Tuning a nanobody against a MoaD family protein

The target was a MoaD family protein from Syntrophomonadaceae: MKVLFFATLRKVTGCTETEVHGPADLEGVLRELGARYGSAFKEKVFPDGQLSRDVMVMINGHAVEHLGGSKAVVNEDDTIAIFPRLAGG

The starting nanobody, numbered sequentially along its chain: QVQLVETGGGLVQAGGSLRLSCVASGGSFIIDIAGWFRQAPGKERDFVAGIIFIFDYTYYQDSVKGRFTISRDNAKNTVYLQMNSLKPEDTAVYYCKAEVTYLDNLLRSEYVWGRGTLVTVSS

Computed backbone of the complex, before any changes:
Amino acid sequence: MKVLFFATLRKVTGCTETEVHGPADLEGVLRELGARYGSAFKEKVFPDGQLSRDVMVMINGHAVEHLGGSKAVVNEDDTIAIFPRLAGG
Amino acid sequence: QVQLVETGGGLVQAGGSLRLSCVASGGSFIIDIAGWFRQAPGKERDFVAGIIFIFDYTYYQDSVKGRFTISRDNAKNTVYLQMNSLKPEDTAVYYCKAEVTYLDNLLRSEYVWGRGTLVTVSS
């Protein structure tokens, strides 16, 4: 599956996109990305093993909040997009 | 380099409507995500509504759901906030915020604030 990074997350990962193969749910994808990109990624996206409230994740243009959150099913042909949420302070 | 300018604020009676606009300009960029925040006197700046540009996906603070609608025009680099059924508690300075990515370096992105536009809702 393809993973797209947007906005300030591109600075965190150093890339606009990557590929992940094997995991069957979003949680597995996020663990692989955390192993790849380290603590800065984990703290922003997947703190304490939980999908951050400070990001939005979409699978094929659909928000994961409507697909089971971190347990959302993923397929090898899917496109996953990760955005930082707007925060005002 | 990118600047956001809000327009459309003013005085309106309770139950009325206003449409805010936010125009982004200043270089070669794309808008990844944009939104509206508001700050009432003596309070912190609070999130109102956001939009993910490429998906036209919108999300809202609970207190404005069903009354406010965020939208965008990609060709004009513009974000809108249609505010209906306005209440006195909606009185605030409304700020546009955008996260932009520069076309000369796709790893370079930043967020930008507008100056704000005042909305006053009288009872």

Nothing here was measured in a laboratory; all structures and binding effects are computational predictions.

1. Changing the binder's leucine 107 to isoleucine left predicted affinity about the same. In the CDR3 loop, Leu107 had rested against the target's Arg10, Gly14 and Cys15. Isoleucine, equally hydrophobic but differently branched, gave up only Cys15, which suggested that this contact was dispensable. The starting design remained the reference.

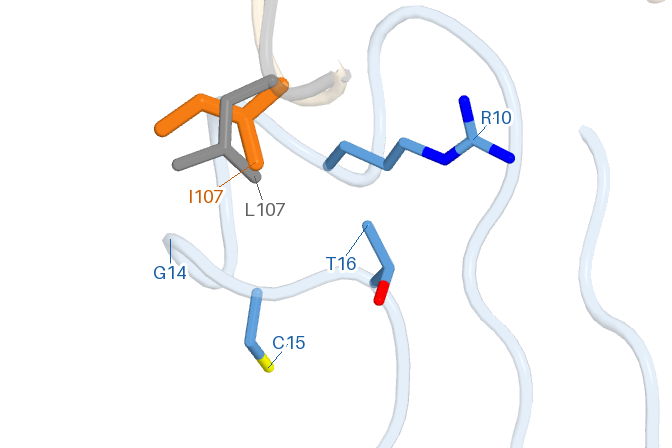
Leucine 107 to isoleucine, with the old side chain in gray, the new one in orange, and target Arg10, Gly14, Cys15 and Thr16 in blue. Only one of the repeated predictions is pictured each time, with dashes for its possible hydrogen bonds; the discussion ignores those that don't recur across predictions.

2. With glutamate 99 changed to isoleucine, the binder was predicted to engage the target better than the reference did. This CDR3 position had touched only target Ala7, and now also reached Pro84 and Leu86. A hydrocarbon side chain probably suited these nonpolar neighbors better than a carboxylate, which is costly to withdraw from water. The mutant became the reference.

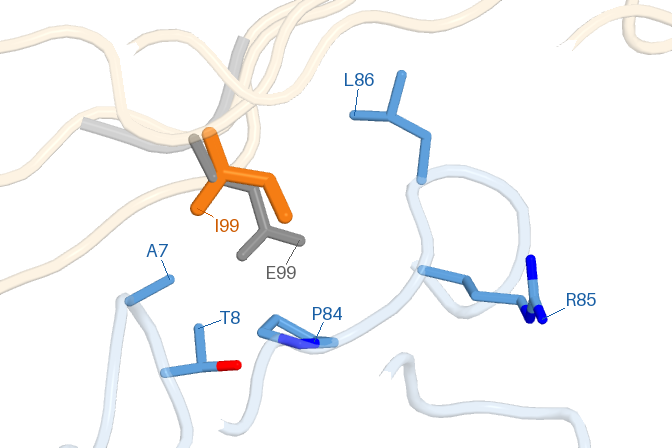
Glutamate 99 to isoleucine, beside target Ala7, Pro84 and Leu86.

3. Isoleucine 54 to asparagine, together with tyrosine 111 to phenylalanine, appeared to impair modelled binding. Ile54 in CDR2 had lain against target Phe6 and Phe83, whereas the polar asparagine only grazed Phe6. In CDR3, Tyr111 had met target Thr8 and Gly89, while phenylalanine just brushed Thr8 and Leu86. Either loss could have contributed, and neither substitution was kept.

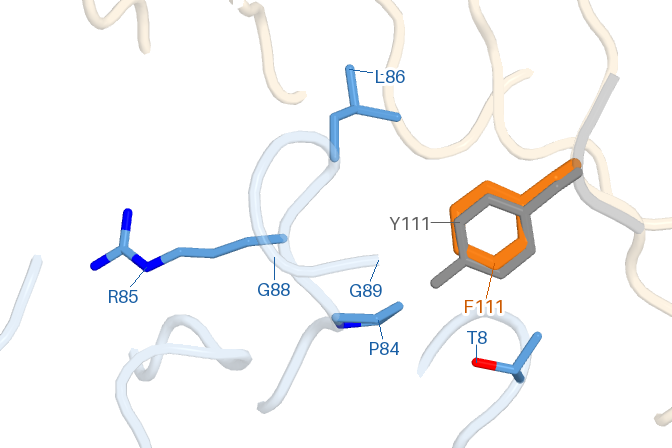
Tyrosine 111 to phenylalanine, near target Thr8, Leu86 and Gly89.

4. The mutant combining isoleucine 99 to glutamate with leucine 103 to proline lost predicted affinity. The restored glutamate hydrogen-bonded to the backbone of target Thr8 but let go of Pro84 and Leu86. Position 103 in CDR3 had no lasting target contact in either form. The result agreed with the second mutant, although proline may also have affected the loop.

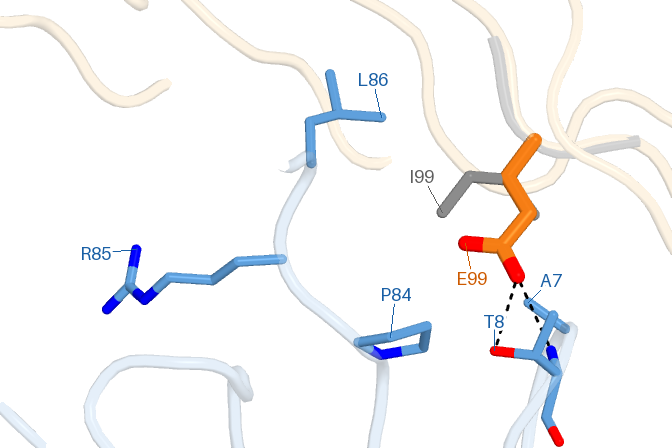
Isoleucine 99 to glutamate, with target Ala7, Thr8, Pro84 and Leu86.

5. With isoleucine 99 shortened to valine, the target was engaged about as well as by the reference, according to the prediction. Valine touched target Ala7 without reaching Pro84 or Leu86. The earlier gain at this position may therefore have owed more to removing the charge than to adding those contacts. The reference kept Ile99.

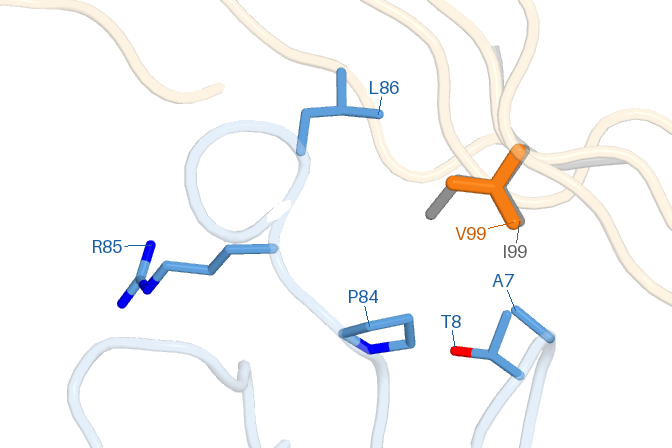
Isoleucine 99 to valine, near target Ala7, Pro84 and Leu86.

6. Isoleucine 33 to valine, phenylalanine 55 to tyrosine and tyrosine 111 to valine together appeared to improve modelled binding. Val33 in CDR1 kept target Phe83 and Leu86 but lost Pro84, and Val111 made no persistent target contact. In CDR2, Tyr55 covered target Met58, Gly61, Ala81 and Phe83 just as phenylalanine had, while the binder's Tyr57 gained a hydrogen bond to target His66. No single substitution could be credited, and all three passed into the new reference.

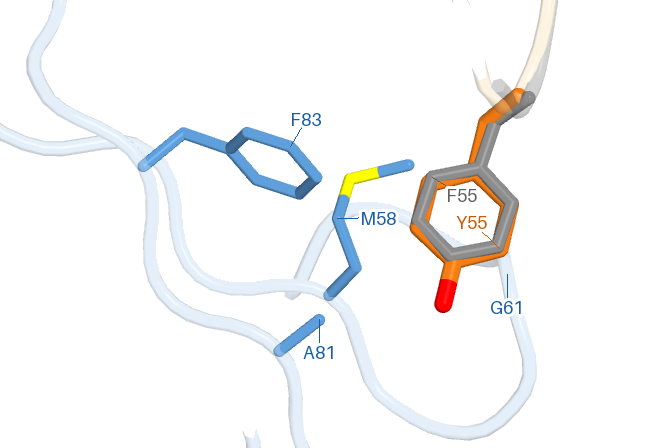
Phenylalanine 55 to tyrosine, with target Met58, Gly61, Ala81 and Phe83.

7. Tyrosine 57 to tryptophan brought a large loss of predicted affinity. Tyr57 in CDR2 had sat against target Met56, Met58 and Ala63 and hydrogen-bonded to Glu65 and His66. Tryptophan instead met Met58, Asn60, Gly61, Thr79 and Ala81, and the binder shifted, parting its Ile52 from target Met56 and its Ile54 from target Phe83. The larger ring probably did not fit the original site.

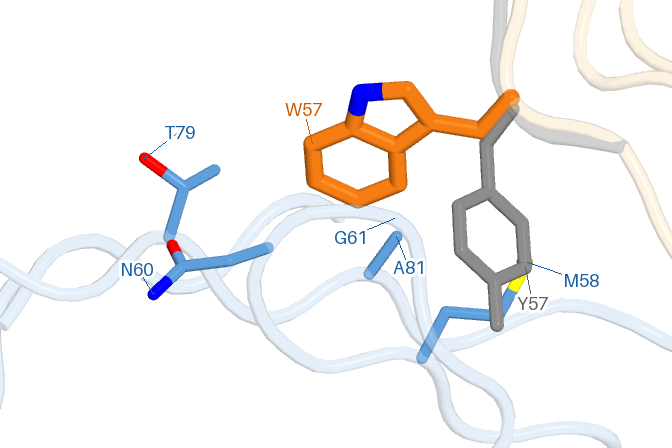
Tyrosine 57 to tryptophan, with the old binder laid onto the new pose near target Met58, Asn60, Gly61, Thr79 and Ala81.

8. With isoleucine 52 to leucine and phenylalanine 53 to tryptophan in place in CDR2, predicted binding surpassed that of the reference. Leu52 retained target Met56 and Phe83 and added Met58, while neither residue at 53 held steady contact. The binder's Asp32 also gained a salt bridge to target Arg10 and a hydrogen bond to the Ala7 backbone. A closer fit by leucine was plausible but was not tested alone. Both substitutions were carried forward.

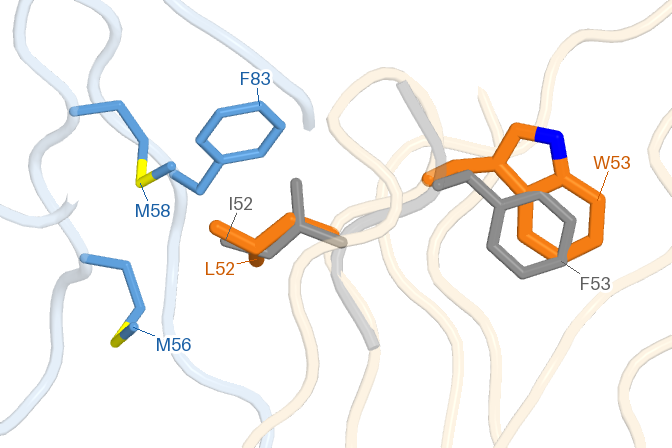
Isoleucine 52 to leucine and phenylalanine 53 to tryptophan, with target Met56, Met58 and Phe83.

9. Tyrosine 55 to valine appeared to weaken modelled binding severely. Valine still touched target Met58 and Phe83 but fell short of Gly61 and Ala81, and the binder's Tyr57 lost its hydrogen bond to target His66. Small residues such as glycine and alanine leave room on a surface, which a flat ring could probably cover and a short branched side chain could not.

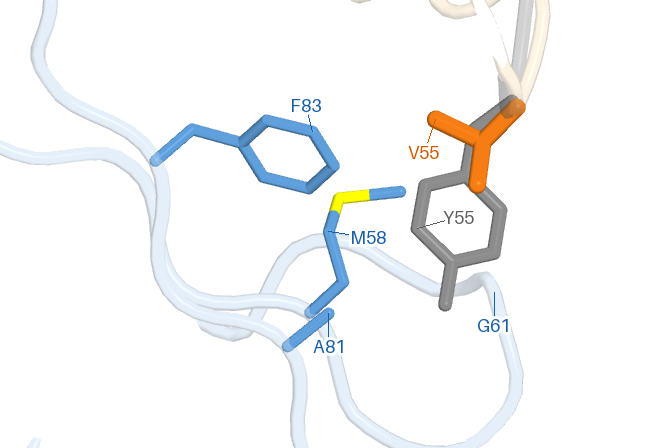
Tyrosine 55 to valine, beside target Met58, Gly61, Ala81 and Phe83.

10. A mutant carrying glycine 35 to glutamine, tyrosine 55 to aspartate and tyrosine 57 to leucine showed a steep fall in predicted affinity. Gly35 in CDR1 had only skimmed target Leu86, while both tyrosines had covered the surface around Met58. The mutant could not be placed reliably on the target, so its contacts were unknown. Putting a charge on that nonpolar patch was one possible cause.

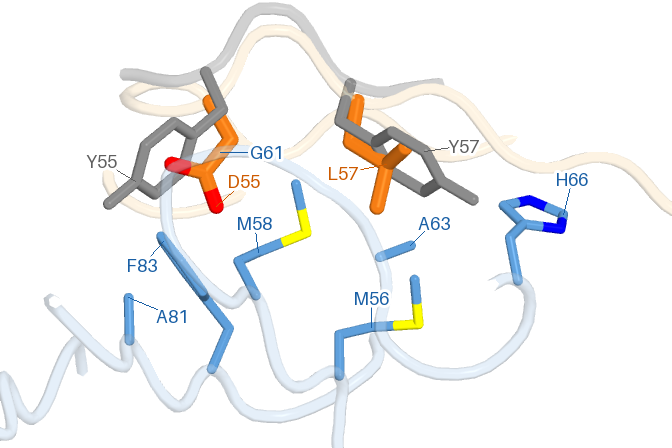
Tyrosine 57 to leucine and tyrosine 55 to aspartate, with the mutant laid onto the earlier design's pose near target Met56, Met58, His66 and Phe83.

11. With tyrosine 57 changed to histidine, the binder was expected to hold the target about as well as the reference did. Histidine kept only target Met58, giving up Met56, Ala63 and the hydrogen bonds to Glu65 and His66. The contacts did not explain this tolerance, but it suggested that those bonds were not essential. Tyr57 stayed in the reference.

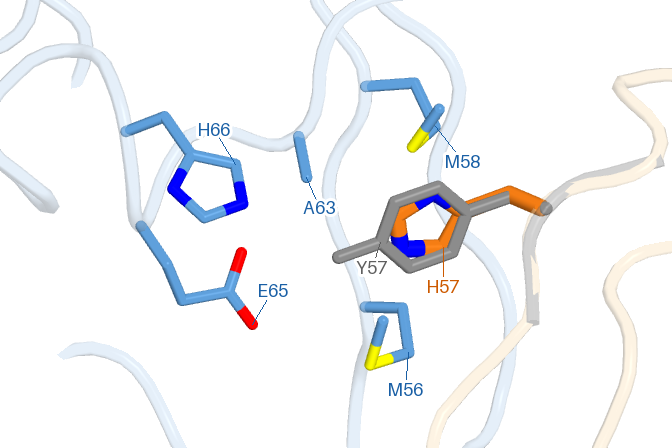
Tyrosine 57 to histidine, with target Met56, Met58, Ala63, Glu65 and His66.

12. Aspartate 32 to leucine, paired with tyrosine 55 to methionine, appeared to do great harm to modelled binding. Asp32 in CDR1 had bonded to target Arg10 and the Ala7 backbone, which a leucine side chain cannot do, and methionine lacked the ring that had spanned target Met58 and Phe83. No dependable binding arrangement emerged, and the effects of the two substitutions could not be separated.

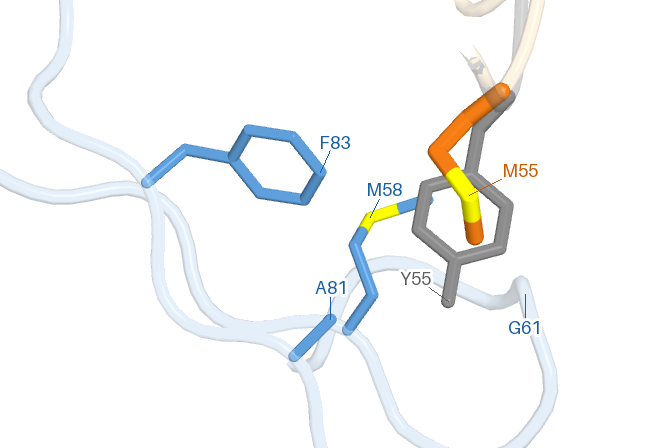
Tyrosine 55 to methionine, near target Met58, Gly61, Ala81 and Phe83.

13. Leucine 107 to lysine lowered predicted affinity. Lysine stayed in touch with target Gly14 but lost Arg10 and Cys15. Because isoleucine had shed Cys15 at no evident cost, Arg10 seemed the more important loss. A hydrophobic side chain can lie along arginine's carbon stem, whereas lysine's positive charge may have been repelled.

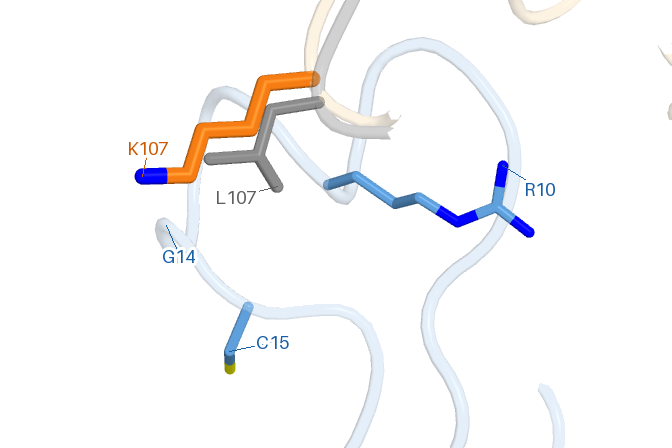
Leucine 107 to lysine, beside target Arg10, Gly14 and Cys15.

14. With valine 33 changed to tryptophan, computed binding was far weaker than for the reference. Valine had nestled against target Phe83 and Leu86, but tryptophan met only Leu86. The binder also lost hydrogen bonds from Tyr57 to target His66 and from Tyr59 to the Leu86 backbone, and its Ile99 left target Pro84. These scattered losses suggested that the bulky ring disturbed the surrounding fit.

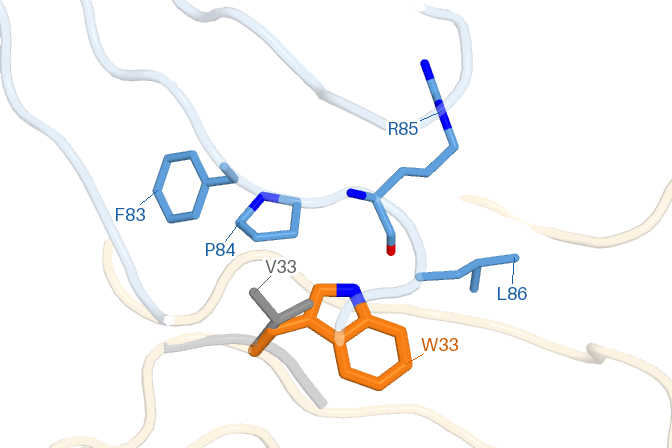
Valine 33 to tryptophan, with target Phe83, Pro84, Arg85 and Leu86.

15. Tyrosine 57 to tryptophan, combined with isoleucine 99 to aspartate, appeared to impair modelled binding sharply. Tryptophan again moved toward target Asn60, Thr79 and Ala81, and the binder shifted, taking its Leu52 off target Met56 and Met58. Asp99 kept only target Ala7. The tryptophan had already been damaging alone, and an acid at 99 may have added to the cost.

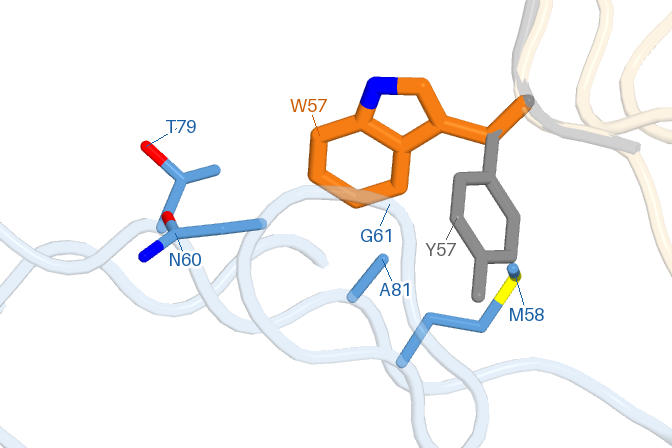
Tyrosine 57 to tryptophan, with the old binder superimposed on the new pose beside target Met58, Asn60, Gly61, Thr79 and Ala81.

16. The mutant with aspartate 32 to serine, alanine 34 to valine and leucine 52 to valine declined in predicted affinity. Ser32 lacked the salt bridge to target Arg10 and the hydrogen bond to Ala7, while Val52 kept target Phe83 but reached neither Met56 nor Met58. Position 34 in CDR1 only brushed target Leu86 before and after. The shorter side chains at 32 and 52 were the likelier causes, though neither was isolated.

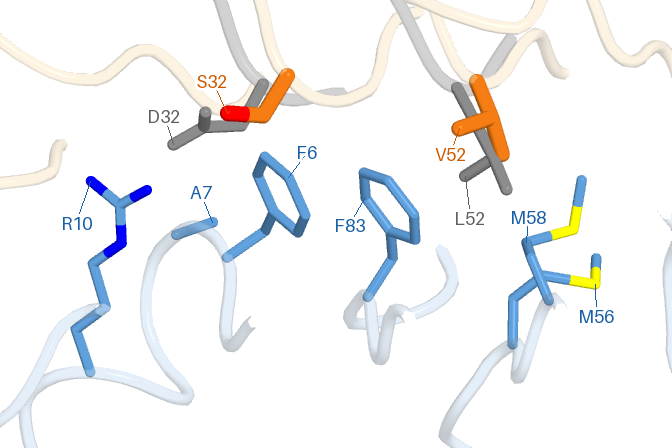
Aspartate 32 to serine and leucine 52 to valine, with target Ala7, Arg10, Met56, Met58 and Phe83.

17. With tyrosine 59 changed to tryptophan, the binder was predicted to engage the target less well than the reference did. Tyr59 in CDR2 had leaned on target Met56 and Arg85 and hydrogen-bonded to the backbone of Leu86. Tryptophan retained only Met56, so its larger surface apparently could not replace tyrosine's shape and well-placed hydroxyl.

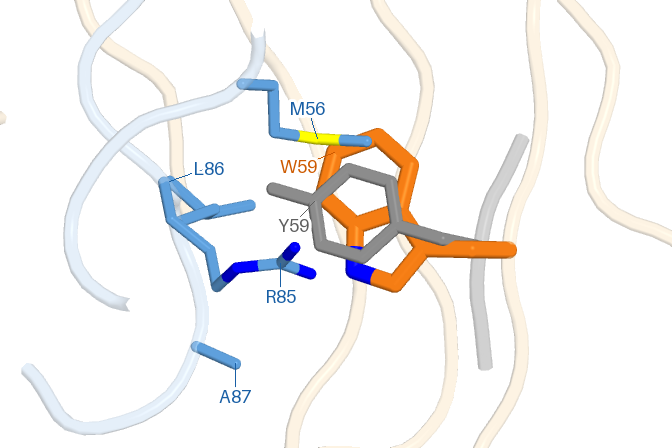
Tyrosine 59 to tryptophan, near target Met56, Arg85, Leu86 and Ala87.

18. Tyrosine 59 to isoleucine, alongside leucine 107 to isoleucine, appeared to weaken modelled binding. Ile59 lost tyrosine's hold on target Met56, Arg85 and Leu86 and found no regular partner. Ile107 again kept target Arg10 and Gly14 without Cys15. Since that substitution had been neutral in the starting design, the loss probably arose at 59.

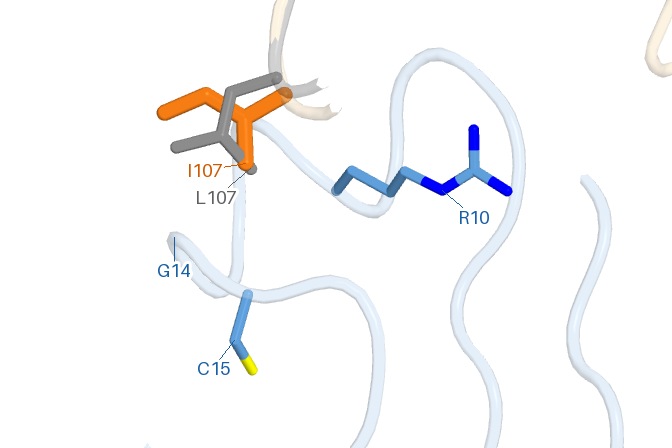
Leucine 107 to isoleucine, with target Arg10, Gly14 and Cys15.

19. Valine 33 to tyrosine plus tyrosine 55 to tryptophan produced a large drop in predicted affinity. Both original residues had touched target Phe83, and both replacements were bigger. The modelled complex was too uncertain to show new contacts. Crowding would fit the earlier result with tryptophan at 33, but the part played by Trp55 remained unknown.

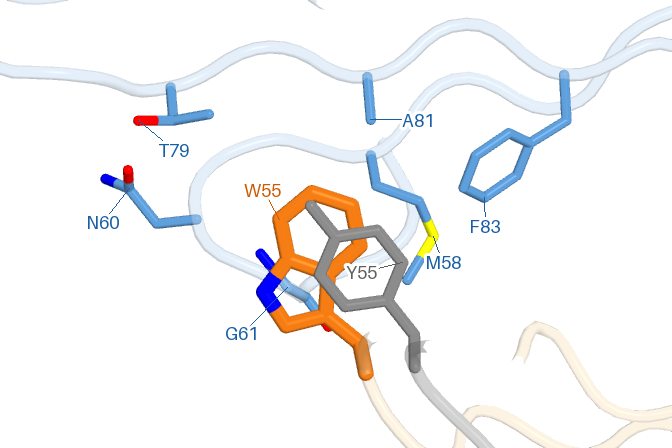
Tyrosine 55 to tryptophan, beside target Met58, Gly61, Ala81 and Phe83.

The best design overall was the eighth mutant, which was predicted to bind far better than the starting nanobody. It carried isoleucine 33 to valine, isoleucine 52 to leucine, phenylalanine 53 to tryptophan, phenylalanine 55 to tyrosine, glutamate 99 to isoleucine and tyrosine 111 to valine, and its interface was modelled with confidence.

Its sequence was: QVQLVETGGGLVQAGGSLRLSCVASGGSFIIDVAGWFRQAPGKERDFVAGILWIYDYTYYQDSVKGRFTISRDNAKNTVYLQMNSLKPEDTAVYYCKAIVTYLDNLLRSEVVWGRGTLVTVSS

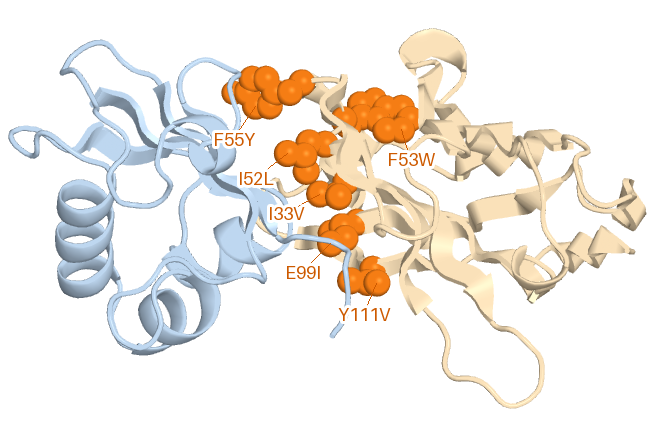
The whole final complex, with the target in pale blue, the binder in pale orange and the side chains that differ from the start as orange spheres.

Against this target, the predictions favored a closely fitted hydrophobic CDR2 over the strand residues Phe6, Met56, Met58, Ala81 and Phe83. On the binder, that meant medium-sized aliphatic side chains such as Leu52 and Ile54, with a tyrosine-sized ring at 55. Position 57 accepted tyrosine or histidine, while 59 did best with tyrosine, which reached the target's Leu86 backbone.

Around target Ala7, Phe83 and Leu86, they favored compact nonpolar binder residues: valine at 33, and isoleucine or valine at 99. The binder's framework residues Phe37 and Phe47 also met Leu86 but were never varied. Target Arg10 was best served by leucine or isoleucine at binder position 107 and a salt bridge from Asp32, although the evidence for 32, as for 52 and 54, came only from combined substitutions.

The predictions argued against an acid at binder position 99, lysine at 107, a side chain as short as valine at 55, and tryptophan at 33, 57 or 59. Even on this largely hydrophobic surface, they favored side chains that matched the available space over those that simply added bulk.